Designing a minibinder against a Corynebacterium phosphatase

The target is a phosphatase from Corynebacterium, or possibly one domain of it.

Target sequence: MPFVERVREASGVIFDFNGTLSDDEAVLEKSYSLALNDLDLEPLKYGEYESLLGLSDVDISRRLVDARGASCDVEELLQALAARYSALSHGAELIASSTAELVKTLQSEGKKVGIVTGTSRQLLEPVLKENGLDSLIPNSVTIEDVTAGKPDPQGFLLGAKYLKVSPESVVVFEDSVAGVRAALRAQMCSVAVGANTAAAAIADFAFDSMGRAAEQYLCAG

The starting binder has 84 residues: MKPMTEEEQERVVRELNVDRSPLDLFLENFGGDATSEELEDITIAFARKVAAAKADGASEEEINELRQMYMIAQTALARNRENE

Folding the sequences together gives this model.
Amino acid sequence: MPFVERVREASGVIFDFNGTLSDDEAVLEKSYSLALNDLDLEPLKYGEYESLLGLSDVDISRRLVDARGASCDVEELLQALAARYSALSHGAELIASSTAELVKTLQSEGKKVGIVTGTSRQLLEPVLKENGLDSLIPNSVTIEDVTAGKPDPQGFLLGAKYLKVSPESVVVFEDSVAGVRAALRAQMCSVAVGANTAAAAIADFAFDSMGRAAEQYLCAG
Amino acid sequence: MKPMTEEEQERVVRELNVDRSPLDLFLENFGGDATSEELEDITIAFARKVAAAKADGASEEEINELRQMYMIAQTALARNRENE
Repeated sequence: MPFVERVREASGVIFDFNGTLSDDEAVLEKSYSLALNDLDLEPLKYGEYESLLGLSDVDISRRLVDARGASCDVEELLQALAARYSALSHGAELIASSTAELVKTLQSEGKKVGIVTGTSRQLLEPVLKENGLDSLIPNSVTIEDVTAGKPDPQGFLLGAKYLKVSPESVVVFEDSVAGVRAALRAQMCSVAVGANTAAAAIADFAFDSMGRAAEQYLCAG
Repeated sequence: MKPMTEEEQERVVRELNVDRSPLDLFLENFGGDATSEELEDITIAFARKVAAAKADGASEEEINELRQMYMIAQTALARNRENE
């Protein structure tokens, strides 16, 4: 089934946030670097952050703390991360206009739109508000809402429940292997966006970017 | 769909004297040491892709490429389970 037809038939659309709805991989990595420095922890090693892509911020933070033998807890790193991300993302236009237009179009078609993210609500909410998306996407699942991160399907299943749609009627936009696996396990249609070739290979559909996926749907109309 | 047996795949690699097998190339895309849990998900993903390609009227060549990926994923999963 072509991508456009699958989205048209969907009752729900769920977006991952970092690297998907928000084009922020570099900002997020820098936020981790600054947060580690704020806590007097060793900086990111070459390739270390890349090896953690797709995990929740809780899981990433736990691994970074554990690798450094640090006495601070994961919550301290998460709070520093959110503060640094908020500062770096302010005014940065991380959410493309075509992506925002897609969200508005899906809502106007009567679809339920949600977010399922591995980051904290403290990180997520200011960015949504700055970009005018907080009123458009009232339902989000964050790390505080789940007991297991992607590839566990818990977050996506909870997202579908909040949206009051069946999992089989949901299309998920994701940028990671873990996220695509979570969607598959949730029995949802997956759309990989971005540069991760492994995610693209196993997703039901794939695009080079969230903006390209948005344009494809919007231009078909 | 019938996966290529481990013995068949090993025979092909030995006969061609190639540096890397189709299975090795597949696993490199997924990080080298994919777990049985990951391979199970990947196998299901390719089964879905084969079904979708057939339903969408894709070319026989495209469908066969996806079948080959499915069979390689099944082979990787079977080998991984034997080593557990």

The site is largely helical. On the target, Arg181 and Arg185 supply positive charge, while Leu184, Ala198, Ala201 and Ile202 offer nonpolar surface beside Thr197, with Met1, Ala203 and Asp204 in loops. The binder meets this site with its second and third helices. Nothing here was measured: all structures and effects on binding are computed.

Each mutant is made from, and compared with, the current lead, which at first is the starting design. Edits always refer to the binder.

1. T35D+E38M. Predicted binding is better than that of the starting design. Binder position 35 lies in a loop and makes no lasting target contact as Thr or Asp. In the third helix, Met38 still rests against the target's Arg181 but gives up the salt bridge that Glu38 made, and binder Phe46 eases away from the target's Ile202. Methionine may suit the hydrocarbon stem of arginine, although the gain cannot be assigned to either edit alone. Both are carried forward.

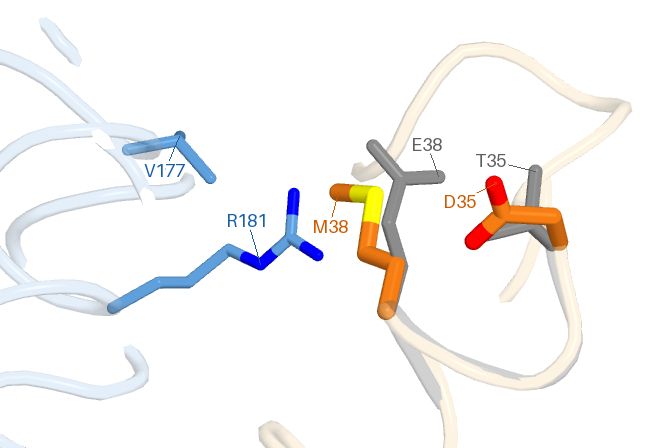
E38M+T35D near the target's Val177 and Arg181, with old side chains in gray, new ones in orange and target residues in blue. Each close-up shows one of several predicted models, with close polar atoms joined by dashes; only those that persist from model to model count as bonds in the text.

2. M38D. This mutant is dropped, as it is predicted to bind far worse. Asp38 touches the target's Arg181 and restores a salt bridge to it, so a new ion pair is no guarantee of improvement. Aspartate is short, costly to strip of water and poor at forming helices, any of which could outweigh the attraction.

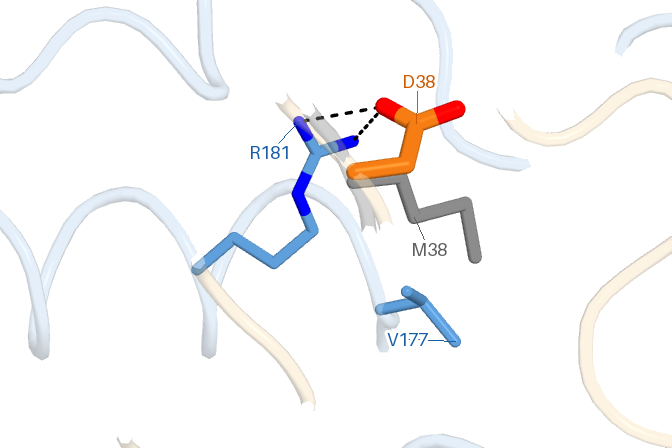
M38D with the target's Val177 and Arg181.

3. K49I. The mutant is expected to bind more weakly than the current lead. In the third helix, Lys49 lies against the target's Ile202 and hydrogen bonds to the backbone of Ala201 and Ala203. Isoleucine keeps the nonpolar contact, and binder Phe46 regains its own with Ile202, but the hydrogen bonds disappear. Their loss probably explains why Lys49 remains preferable.

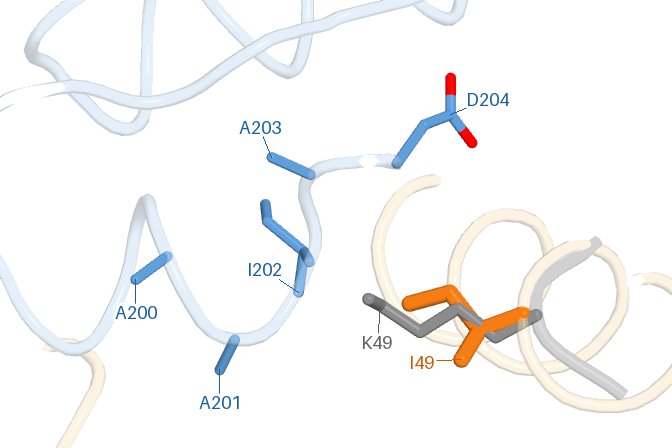
K49I beside the target's stretch from Ala200 to Asp204.

4. A45L. Modelled binding is worse than that of the current lead. Ala45, in the third helix, touches the target's Ile202, and leucine extends to Val180 and Leu184 as well. Other contacts form too, but binder Asp41 loses its packing against the target's Arg185, and Lys49 its hydrogen bond to the target's Ala201. The larger side chain seems to shift the helix at the expense of its neighbours, so alanine stays.

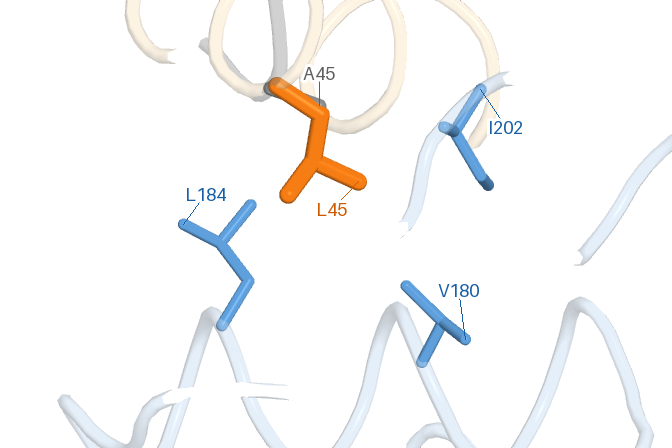
A45L with the target's Val180, Leu184 and Ile202.

5. M38W+F46V. The pair is rejected, with far worse predicted binding. Trp38 reaches beyond the target's Arg181 to Val177 and Ile202, whereas Val46 loses even the slight contact that Phe46 had with Ala201 and Ile202. Binder Ile42 also parts from Ile202. Crowding by tryptophan or a gap left by valine could be responsible; this mutant cannot separate them.

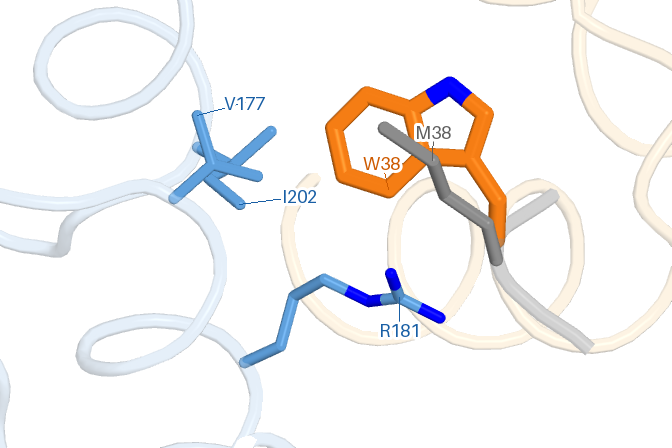
M38W with the target's Val177, Arg181 and Ile202.

6. I42P. Much weaker binding is expected than for the current lead. Ile42 sits against the target's Ile202, but with proline the binder cannot be placed reliably on the target. Proline lacks the amide hydrogen needed within a helix and probably distorts the third helix, which bears most of the interface. Ile42 is retained.

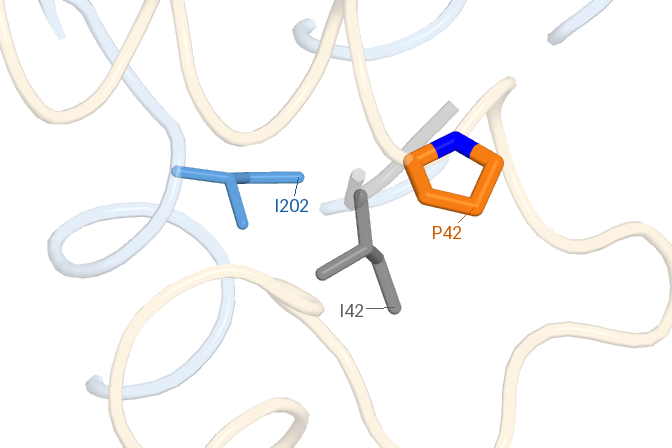
I42P near the target's Ile202, with the mutant laid onto the earlier design's pose.

7. F46K. Predicted binding falls below that of the current lead. Phe46, in the third helix, only grazes the target's Ala201 and Ile202. Lysine adds a hydrogen bond to the Ala201 backbone, but binder Lys49 loses its contact with Ile202. A charged group may be a poor exchange for a ring beside this nonpolar patch, and the edit is set aside.

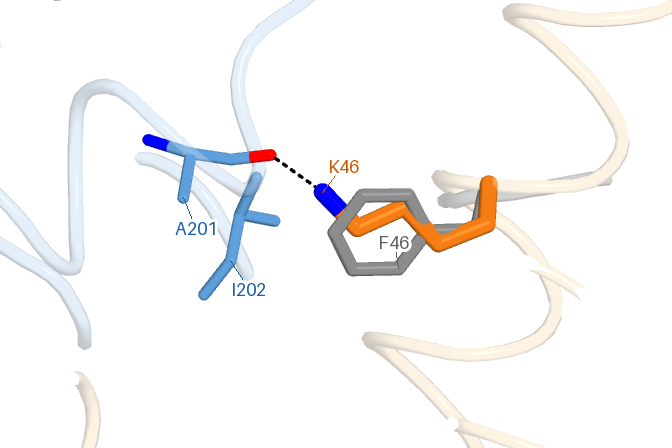
F46K with the target's Ala201 and Ile202.

8. N29L. This mutant is kept, as it is predicted to bind better. In the second helix, Asn29 hydrogen bonds to the target's Thr197 and touches Ala198; leucine trades that bond for nonpolar contact with both. Binder Phe46 now settles against the target's Ala201 and Ile202, and Lys49 touches Ala201 instead of hydrogen bonding to it. Covering these small side chains is plausibly worth more than an exposed hydrogen bond that water can replace.

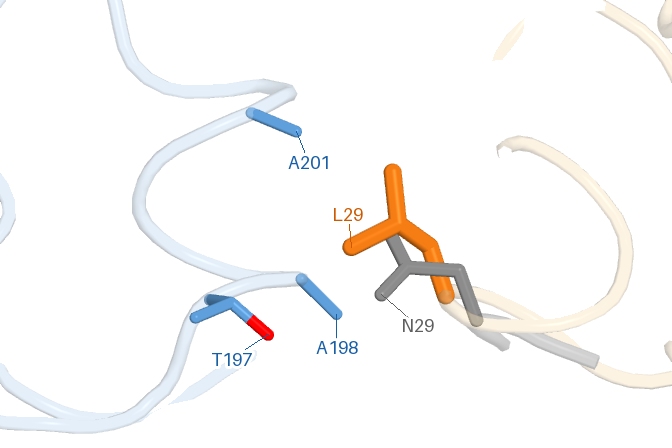
N29L with the target's Thr197, Ala198 and Ala201.

9. S21A. The mutant is expected to bind more strongly, and it becomes the current lead. Position 21, in the second helix, has no persistent target contact with either residue, and the only change at the interface is that binder Lys49 stops touching the target's Ala201. The contacts do not explain the gain. Alanine favors helices more than serine does, so it may steady the binder's fold.

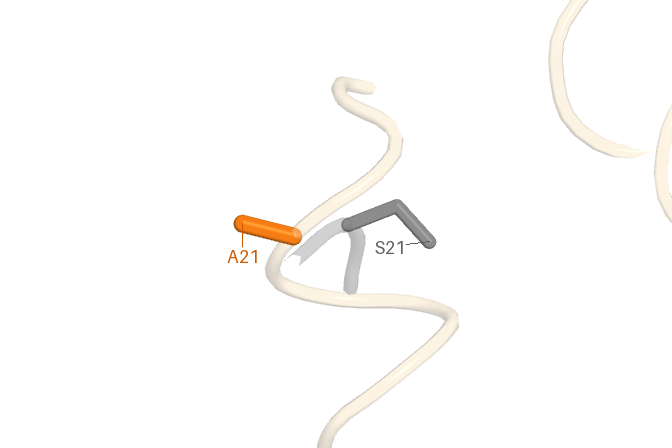
S21A, with no target residue close enough to be drawn.

10. I44F. Computed binding is on par with that of the current lead. Both side chains reach from the third helix to the target's Leu184, and the ring finds no new partner. Either hydrophobic shape appears to serve, so Ile44 stays.

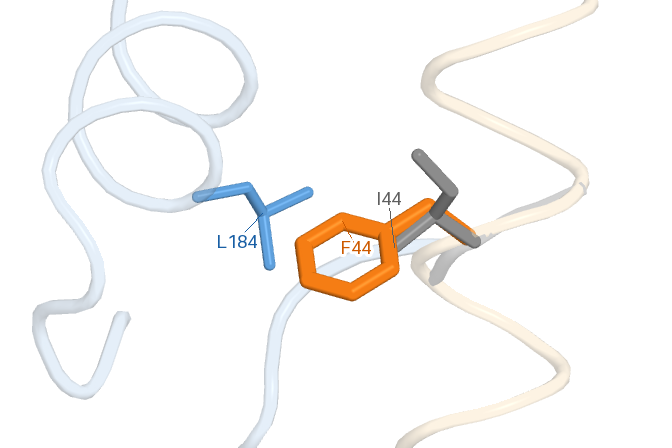
I44F with the target's Leu184.

11. D41N. This edit is discarded, since predicted binding is far worse. Asp41, in the third helix, nestles against the target's Arg181 and Arg185 and forms salt bridges with both. Asparagine is almost the same size but neutral, and with it no dependable bound arrangement emerges. The negative charge thus appears central to positioning the binder.

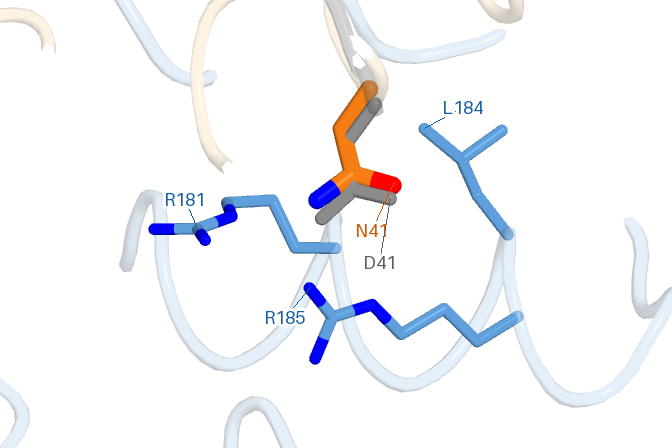
D41N with the target's Arg181, Leu184 and Arg185.

12. I42V. The mutant should, by prediction, bind about as well as the current lead. Valine is one carbon smaller than isoleucine yet still meets the target's Ile202. A compact, branched side chain seems sufficient, but with nothing gained the lead keeps Ile42.

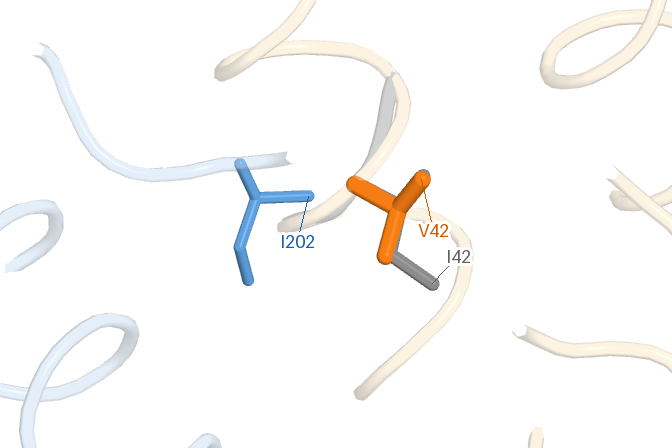
I42V with the target's Ile202.

13. E37D. Modelled binding is level with that of the current lead. Glu37, in the third helix, forms a salt bridge with the target's Arg185, while the shorter aspartate only brushes Arg181 and Arg185. This bridge apparently contributes little, although both residues supply negative charge near the arginines. Glu37 is left in place.

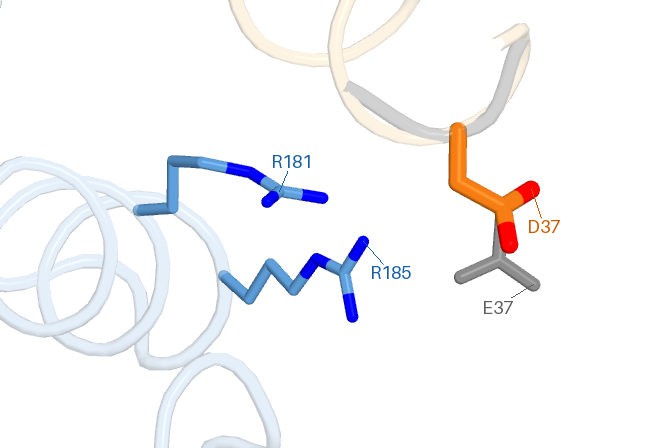
E37D with the target's Arg181 and Arg185.

14. I42W. The mutant is dropped for worse predicted binding. Tryptophan maintains contact with the target's Ile202, but binder Asp41 no longer lies snugly against the target's Arg185. Given that valine is tolerated, the likely problem is excess bulk disturbing the adjacent aspartate.

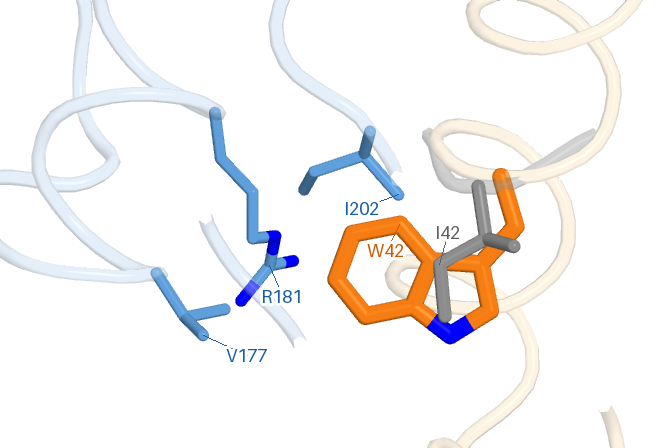
I42W with the target's Val177, Arg181 and Ile202.

15. M38E+D41E. Binding is expected to be much weaker than for the current lead, and neither edit is kept. Glu38 recovers its salt bridge to the target's Arg181. Glu41 still bridges both arginines, but its packing moves from Arg181 and Arg185 to Leu184 and Arg185. An acid at 38 may be unfavorable, as M38D suggests, and the longer acid at 41 may fit less well; their separate effects are unknown.

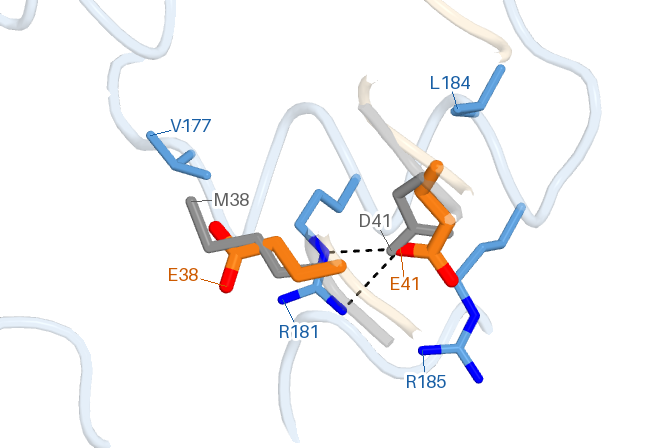
M38E+D41E with the target's Val177, Arg181, Leu184 and Arg185.

16. M38Q. The prediction shows neither gain nor loss, so Met38 stays. Glutamine lies along the target's Arg181 as methionine does, and binder Glu37 gains contact with the target's Arg185. Since a polar amide serves equally well, position 38 seems to need a flexible, uncharged side chain rather than a strictly hydrophobic one.

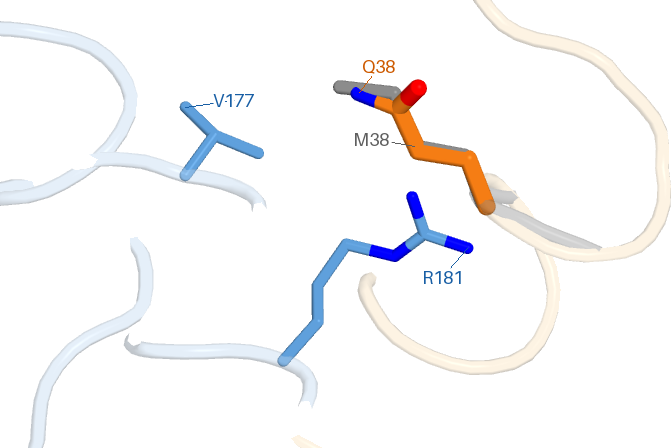
M38Q with the target's Val177 and Arg181.

The best design overall is mutant 9, which carries S21A+N29L+T35D+E38M. It is predicted to bind far better than the starting design, and its interface is modelled with confidence.

Final sequence: MKPMTEEEQERVVRELNVDRAPLDLFLELFGGDADSEMLEDITIAFARKVAAAKADGASEEEINELRQMYMIAQTALARNRENE

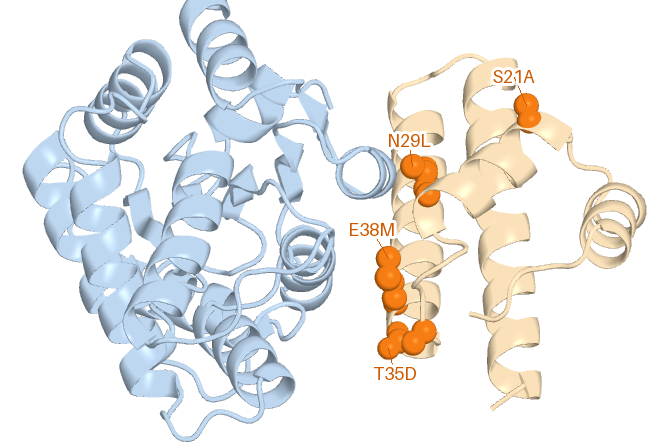
The final complex, with the target in pale blue, the binder in pale orange and side chains that differ from the start as orange spheres.

Against this target, the predictions favor a binder with aspartate at 41, paired with the target's Arg181 and Arg185, and an uncharged, flexible methionine or glutamine at 38. They favor nonpolar cover for the target's Thr197, Ala198 and Ile202, provided by leucine at 29, isoleucine or valine at 42, a small alanine at 45 and phenylalanine at 46. Lysine is preferred at 49, where it reaches the target's backbone at Ala203. Position 44 accepts isoleucine or phenylalanine, 37 accepts either acid, and alanine is favored at 21, away from the site. Binder Phe30, Arg48 and Asp56 also contact the target, but their importance is untested. The predictions argue against neutralizing 41, an acid at 38, lysine at 46, proline within the third helix, and added bulk at 42 or 45.